Our starting design was a nanobody of 115 residues, modelled against a bacterial cytoplasmic protein, where it sat across a helix and the neighbouring strand.

The target had this sequence: MIVGVARAELSLPGARGLKDKRRLVKSLVERAQHRFRVSAAEIDHHDTWRRAAVGFACVSTSTRHAHEILSEIAGFVERQDEIVLMDFQVEIR

The nanobody began as follows: EVQLVESGGGLVQAGESLRLSCAASGSIANAINAGWYRQPPGKQREGVAAIKSSGKTHYAESVKGRFAISKANAKNTVYLQMNSLRPEDTAVYYCKVLIKATDYWGQGTQVTVSS

Predicted structure:
């Protein structure tokens, strides 16, 4: 059993307040969960308007497949106009 | 695997400019994004600038209007133009490139700004 995890550090330069940031992050998390069928949650910077950290986790039978899923997630996150992916740290367990 | 080497750091006086270069050992044309980070003395590493695959750029508030990030895919190089430098810009500067799900980091170049 292979578990792929990723920590995405996000910048939200256009966020106009904490409520707006949480809306953007919640939308990202829910869409990623639905599209990729992975676990996802905001995991840090909860009280900061223009930062968020989001964790992702997937289960696979191969390291290659886990890395491919996480690569697709990174691309998805980066295509969101209001979100800048500042850092994407991957660990395969 | 891609290796990144930063260059262009040094000692300058406040108000002067520097241009940092980050040469990649392989193609960065398919990079999801690229960025510059800095670690000031005794502080945590912080984001400075990012450039998306679309070419859109983003900056930390502390450098907006003074710094400019760019990427030359044909040269496999990422640049950071740093104008109107201040003593608080003193840090080790790192470049980073994200390709698929892998971050590649340079080893850093020192920038020191004296008053």
């Amino acid at each position: 059993m292979i578990v792929g995890v990723a920590r995405a550090e996000l910048s939200l330069p256009g966020a106009r307040g904490l409520k707006d940031k949480r809306r953007l992050v919640k939308s990202l998390v829910e869409r990623a969960q639905h599209r990729f069928r992975v676990s996802a949650a905001e995991i840090d910077h909860h009280d900061t308007w223009r930062r968020a950290a989001v964790g992702f986790a997937c289960v696979s039978t191969s390291t290659r497949h886990a890395h491919e899923i996480l690569s697709e997630i990174a691309g998805f996150v980066e295509r969101q106009d209001e979100i800048v992916l500042m850092d994407f740290q991957v660990e395969i367990r | 695997e891609v290796q990144l080497v930063e260059s262009g750091g040094g000692l300058v006086q406040a108000g002067e400019s520097l241009r940092l270069s980050c040469a990649a050992s392989g193609s960065i044309a398919n990079a999801i994004n690229a960025g510059w980070y800095r670690q000031p003395p005794g502080k945590q590493r912080e984001g400075v600038a990012a450039i998306k695959s679309s070419g859109k750029t983003h900056y930390a508030e502390s450098v907006k209007g003074r710094f400019a990030i760019s990427k030359a895919n044909a040269k496999n190089t990422v640049y950071l133009q740093m104008n109107s430098l201040r003593p608080e810009d003193t840090a080790v500067y790192y470049c980073k490139v994200l390709i698929k799900a892998t971050d590649y980091w340079g080893q850093g170049t020192q920038v020191t700004v004296s008053s």

Every structure and every effect on binding described here came from computation, with nothing measured in an experiment. Residues are numbered sequentially along each chain, without an antibody numbering scheme.

The binder's Ile32, Lys100 and Ala101 lay along the target helix, while its Asn33 and Lys52 reached from target Glu78 across to the strand. Binder residues Tyr37, His58, Lys96, Leu98 and Asp103 lined that strand. Each mutant was built on the best design so far, which I will call the reference, and compared with it.

The first mutant carried Asn33His in CDR1. The asparagine had hydrogen-bonded to target Glu78 and the backbone of Leu85. Judged against the reference, the mutant's predicted hold was looser. It could not be placed reliably, but a histidine ring may have been unable to reproduce the small amide's bonding geometry.

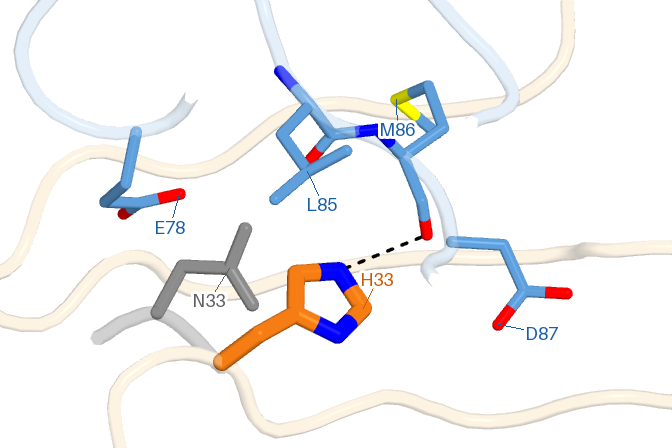
Asn33His is shown with the old side chain gray, the new one orange, and target Glu78, Leu85, Met86 and Asp87 blue. These views use one predicted model apiece and draw its polar contacts as dashes; some don't hold up in repeat predictions, and the text doesn't count them.

In CDR3, Leu98Glu replaced a leucine that rested against target Phe88. By the model's reckoning, this mutant was a far weaker binder than the reference. No trustworthy pose emerged. The likely cost was putting a carboxylate, which prefers water, where a nonpolar side chain had covered an aromatic ring.

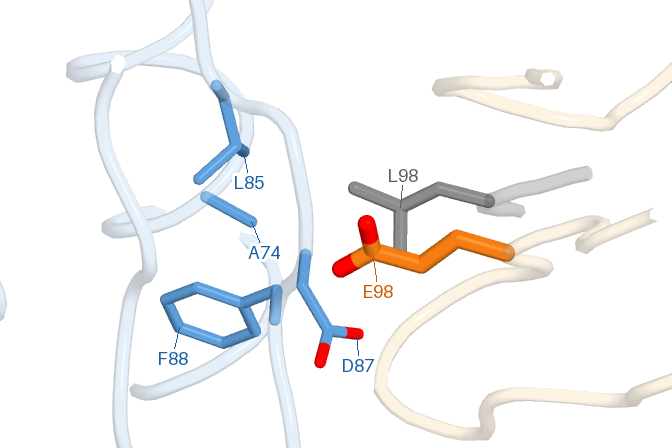
Leu98Glu is shown near target Ala74, Leu85, Asp87 and Phe88.

Lys52Tyr changed a CDR2 lysine that hydrogen-bonded to the target backbone at Glu78, Gln80 and Ile83. The mutant was predicted to bind far less strongly than the reference. Its contacts were uncertain. A lysine's ammonium group can serve several carbonyls at once, which a tyrosine hydroxyl presumably could not match.

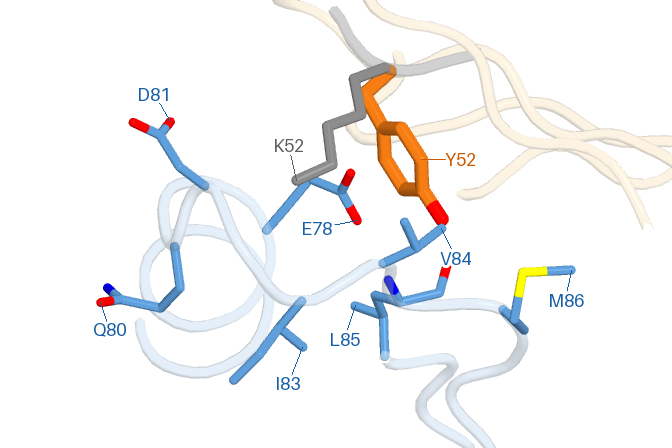
Lys52Tyr is laid onto the earlier pose, beside target Glu78, Gln80, Ile83 and Val84.

Next came Lys96Arg, at a CDR3 lysine that donated a hydrogen bond to the backbone of target Met86. In the calculation, it performed worse than the reference, and its placement was unclear. The positive charge was preserved, so the size or shape of the side chain probably mattered too.

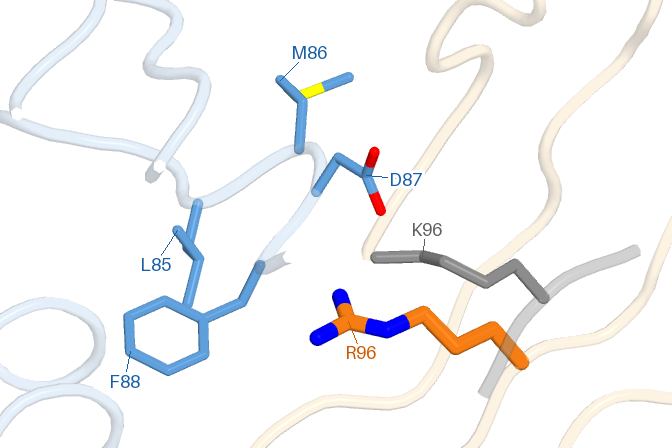
Lys96Arg appears alongside target residues Leu85 to Phe88.

Lys56Trp altered a CDR2 residue that only grazed target Asp81. The modelling suggested that this substitution loosened binding relative to the reference. There was no dependable structure to inspect, and so faint an original contact did not explain the loss.

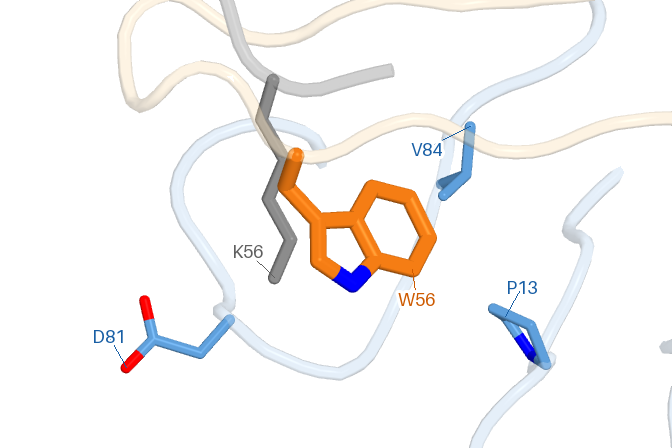
Lys56Trp is drawn with target Pro13, Asp81 and Val84.

With Asp103Ile, CDR3 gave up a negative charge that sat close to another, on target Asp87. The computed grip on the target was looser than the reference's. We might have expected relief from repulsion to help. With the pose unresolved, I can only suggest that the aspartate offered something a branched, nonpolar residue could not.

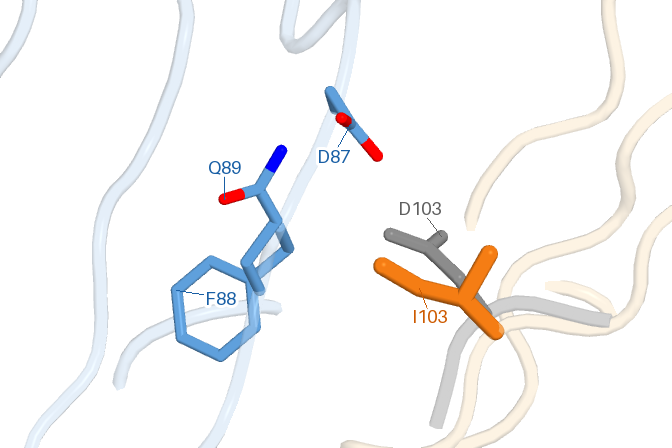
Asp103Ile is shown beside target Asp87, Phe88 and Gln89.

The next mutant paired Ile32His with Thr102Gln. The isoleucine had lain against Ala74, Gly75 and Glu78 of the target helix, while the threonine just brushed target His67. The model rated the pair a weaker binder than the reference and gave no firm placement. Histidine may have been too polar for that patch of helix, though either substitution could have been responsible.

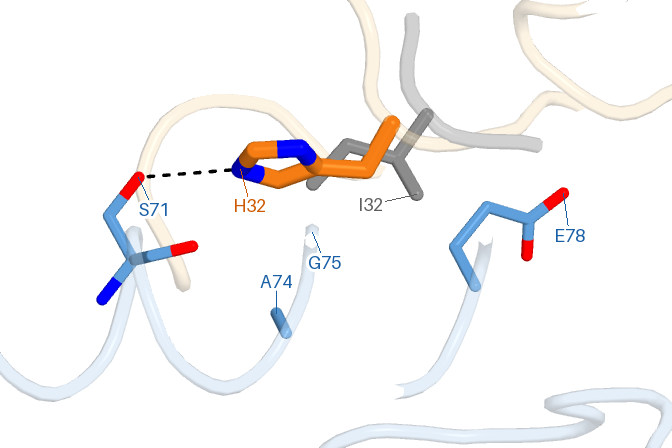
Ile32His is drawn with target Ser71, Ala74, Gly75 and Glu78.

Another pair, Lys56Tyr and Lys96Phe, replaced the lysine skimming target Asp81 and the lysine bonded to the backbone of target Met86. This mutant was expected to bind much less strongly than the reference. Its geometry remained unsettled. Phenylalanine has no side-chain donor for that backbone bond, a plausible cause, but the two effects were not separated.

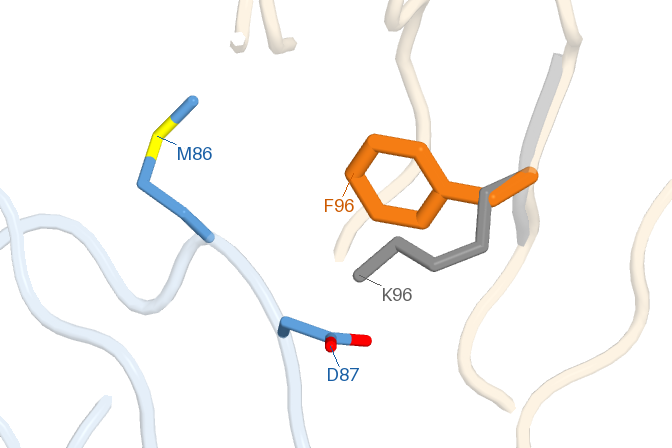
Lys96Phe is overlaid on the earlier pose, near target Met86 and Asp87.

Ile32Lys then changed, on its own, the residue covering target Ala74, Gly75 and Glu78. Its predicted performance was far worse than the reference's, with no credible pose. The nearby glutamate might have offered a salt bridge, but alanine and glycine make a flat, largely nonpolar stretch of helix that probably suited a hydrocarbon side chain better.

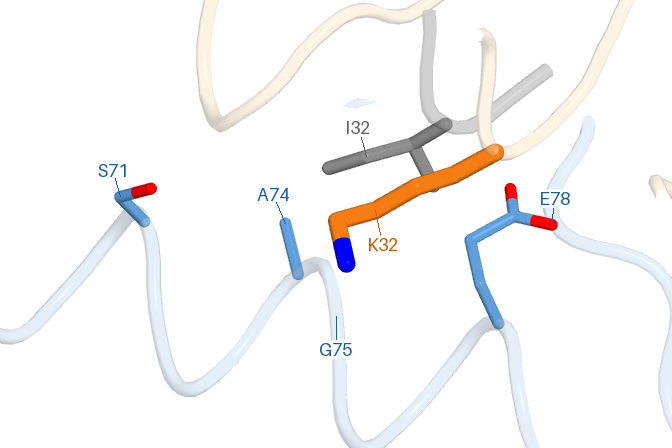
Ile32Lys appears with target Ser71, Ala74, Gly75 and Glu78.

Asn33Leu returned to the asparagine linking target Glu78 with the backbone of Leu85. The calculation pointed to looser binding than the reference's and left the new contacts undetermined. Leucine is close to asparagine in size, but its side chain cannot hydrogen-bond. Together with the histidine result, this suggested a preference for a compact polar group.

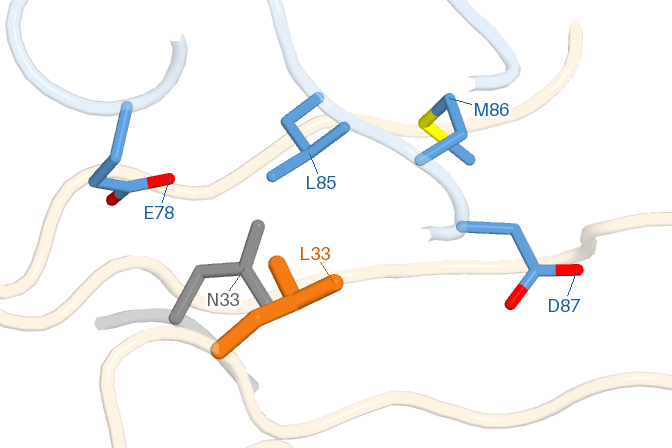
Asn33Leu is shown among target Glu78, Leu85, Met86 and Asp87.

Ala101Trp changed a CDR3 alanine that touched target Leu70 and Ser71, bonding to the serine through its own backbone. Beside the reference, the mutant's modelled hold was far looser. It could not be positioned with confidence. Most likely, the loop ran too close to the helix to accommodate an indole ring.

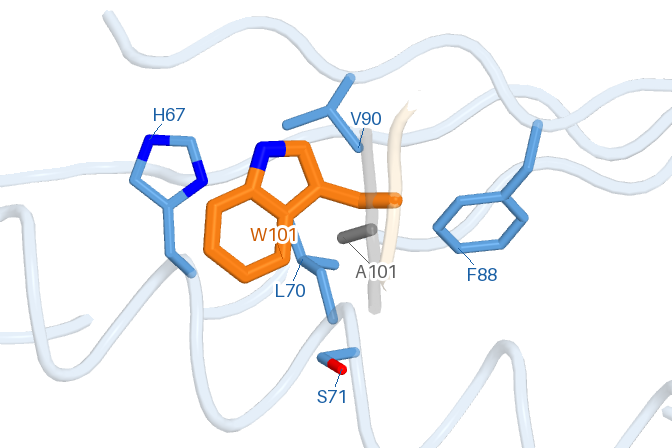
Ala101Trp is drawn with target His67, Leu70, Ser71 and Phe88.

Ile32Leu and His58Tyr arrived together. The isoleucine had covered target Ala74, Gly75 and Glu78, and the CDR2 histidine had leaned on target Val84. By the model's estimate, this was a stronger binder than the reference, and it became the new reference. Leu32 kept the contacts with Ala74 and Gly75. Tyr58 still met Val84, and also reached target Pro13 and hydrogen-bonded to the backbone of Asp81. That longer reach may have helped, but neither substitution was tested alone.

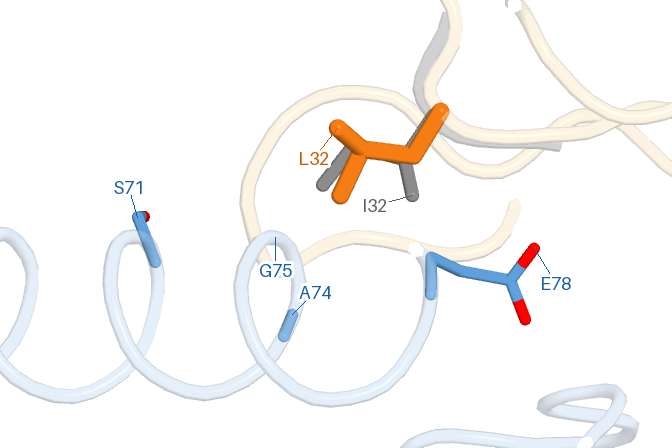
Ile32Leu is shown against target Ser71, Ala74, Gly75 and Glu78.

On that background, Asp103Glu lengthened the acid near target Asp87, a residue that by now also hydrogen-bonded to the backbone of target Phe88. The mutant was predicted to bind more strongly than the reference and was carried forward. Glu103 kept the bond and the like-charged neighbour, but added packing against Asp87 and Phe88. Nearby, the binder's Ala101 met target His67, and its Thr102 hydrogen-bonded to the same histidine. The extra methylene apparently let the loop settle more closely despite the charges.

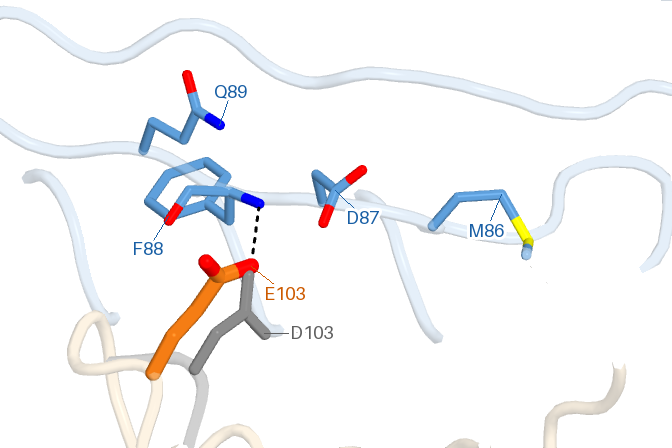
Asp103Glu appears alongside target residues Met86 to Gln89.

Lys52Val and Tyr58Ile were then combined in CDR2. The lysine had bonded to the target backbone at Glu78, Gln80 and Ile83, and here also formed a salt bridge with Glu78. The tyrosine had contacted target Pro13, Val84 and Asp81. In the model, the pair fared far worse than the reference and found no convincing pose. Short, branched side chains probably fell short of those partners, though the loss could not be divided between them.

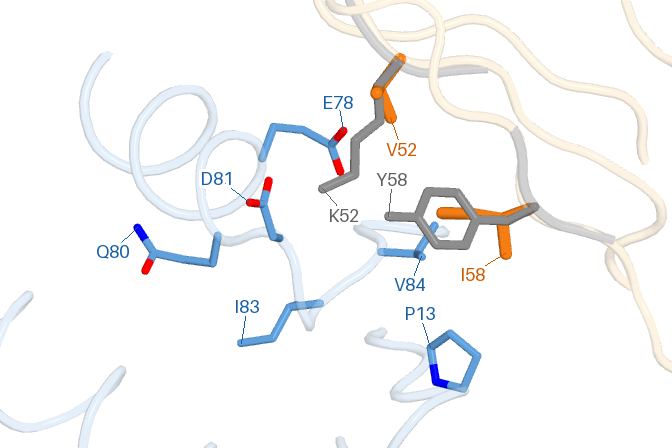
Lys52Val and Tyr58Ile are laid onto the earlier pose, with target Pro13, Glu78, Gln80, Asp81, Ile83 and Val84.

Tyr58Lys changed only the tyrosine, with its packing on target Pro13 and Val84 and its bond to the Asp81 backbone. The modelled complex indicated much looser binding than the reference's. Lys58 retained just the Val84 contact. The binder's Lys56 gained a salt bridge to target Asp81, while its Lys52 lost the backbone bond to target Gln80. The new charge pair seemingly could not make up for those losses.

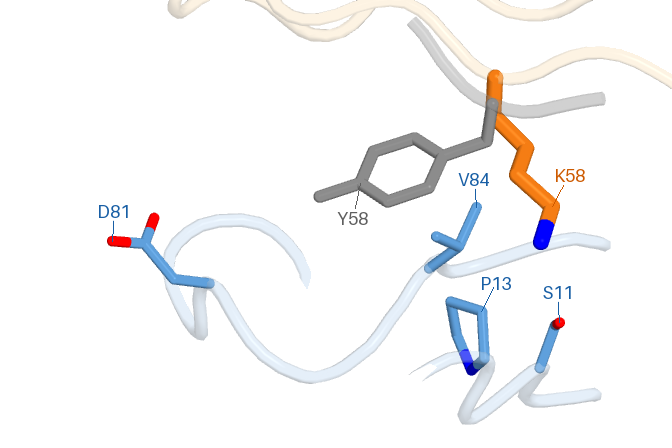
Tyr58Lys is drawn with target Ser11, Pro13, Asp81 and Val84.

Tyr58Phe removed the hydroxyl from that same tyrosine, which lay on target Pro13 and Val84 and bonded to Asp81. The predicted hold was about as firm as that of the reference, which stayed unchanged. Phe58 lost the hydrogen bond but kept its packing on both Pro13 and Val84, implying that the ring mattered more than the hydroxyl.

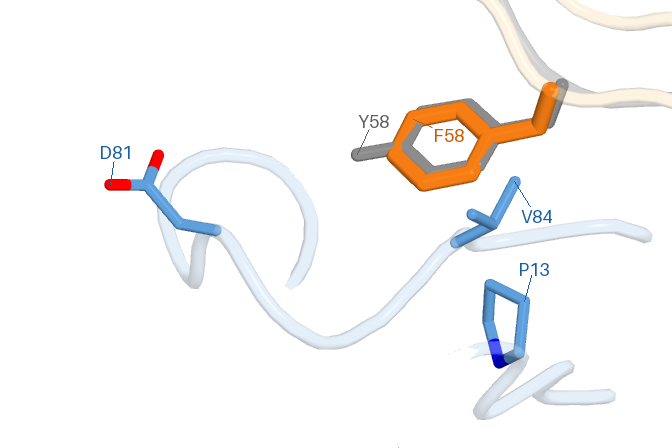
Tyr58Phe is shown near target Pro13, Asp81 and Val84.

Back in CDR3, Lys100Gly removed a side chain that rested on target Ser71. The model judged this mutant a stronger binder than the reference, so it took over that role. Gly100 made only glancing contact with target Ser71 and Ala74, which did not explain the gain. Perhaps glycine eased the turn of the loop, or spared it the cost of confining a long, charged side chain.

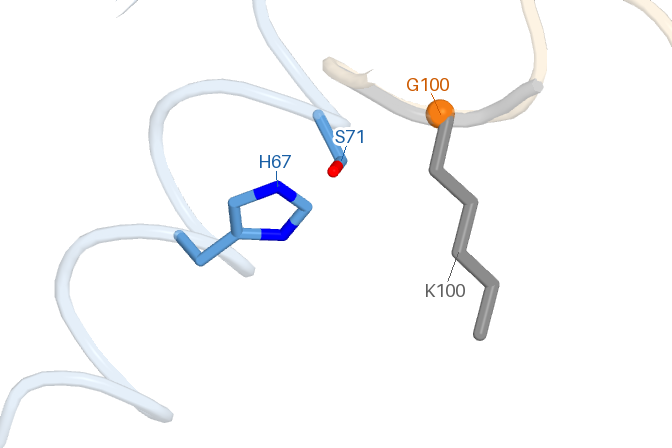
Lys100Gly appears with target His67 and Ser71.

Ala101Lys was then coupled with Glu103His. The alanine had nestled among target His67, Leu70, Ser71 and Phe88, and the glutamate had lain against target Asp87 and Phe88, bonding to the latter's backbone. This mutant was computed to bind far less strongly than the reference, and its arrangement was uncertain. Crowding at position 101 would fit the earlier tryptophan result, but losing the glutamate may also have contributed.

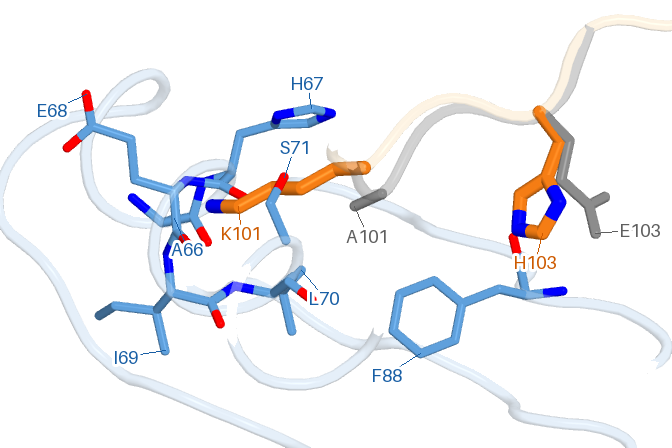
Ala101Lys and Glu103His are overlaid on the earlier pose, near target His67, Leu70, Ser71 and Phe88.

Tyr58Leu replaced a tyrosine that, in the current reference, hydrogen-bonded to target Ser11 and lay against Pro13, Val84 and Met86. The mutant's predicted performance fell far below the reference's. Leu58 reached only Val84, and the binder's framework Tyr37 lost its packing on target Met86. Being hydrophobic was apparently not enough, since this surface seemed to call for the breadth of an aromatic ring.

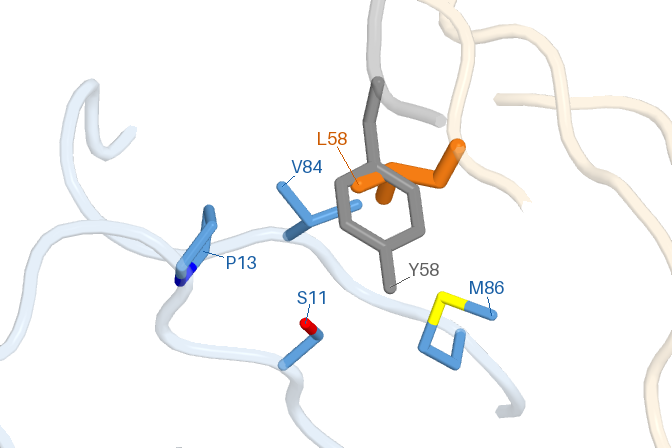
Tyr58Leu is drawn with target Ser11, Pro13, Val84 and Met86.

The best design overall therefore carried Ile32Leu, His58Tyr, Lys100Gly and Asp103Glu. Its predicted binding was far better than the starting design's, although confidence in the modelled interface was only moderate.

Its sequence was: EVQLVESGGGLVQAGESLRLSCAASGSIANALNAGWYRQPPGKQREGVAAIKSSGKTYYAESVKGRFAISKANAKNTVYLQMNSLRPEDTAVYYCKVLIGATEYWGQGTQVTVSS

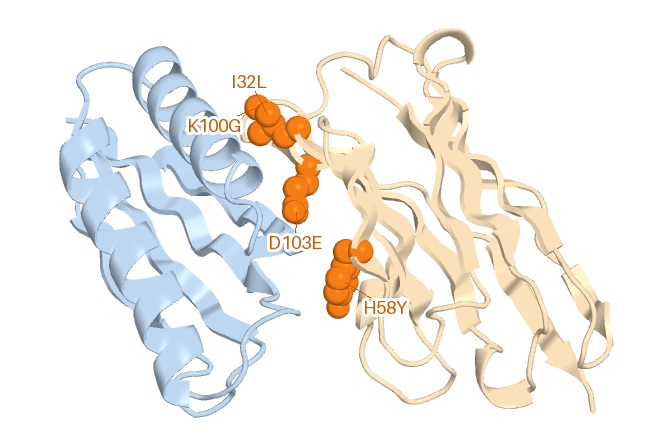
The whole final complex is shown with the target pale blue, the binder pale orange, and side chains that differ from the start as orange spheres.

So what did this target want from a binder? Along its exposed backbone, the predictions favored keeping the original hydrogen-bonding side chains: binder Asn33 at target Leu85, Lys52 at target Glu78, Gln80 and Ile83, and Lys96 at target Met86. Binder Tyr37 also bonded to Met86, but was never varied.

Around those bonds, the predictions favored nonpolar side chains matched to the surface. That meant an aliphatic residue at binder position 32 over target Ala74 and Gly75, leucine at 98 against target Phe88, and tyrosine or phenylalanine at 58 across target Pro13 and Val84. Where CDR3 ran along the helix, they favored small residues, glycine at 100 and alanine at 101. At 103 they preferred glutamate, even beside target Asp87.

The predictions argued against a charge at binder position 32 or 98, bulk at 101, tryptophan at 56 and a nonaromatic residue at 58. They also argued against replacing the side chains at 33, 52 and 96 that bonded to the target's backbone, even by a change as mild as Lys96Arg.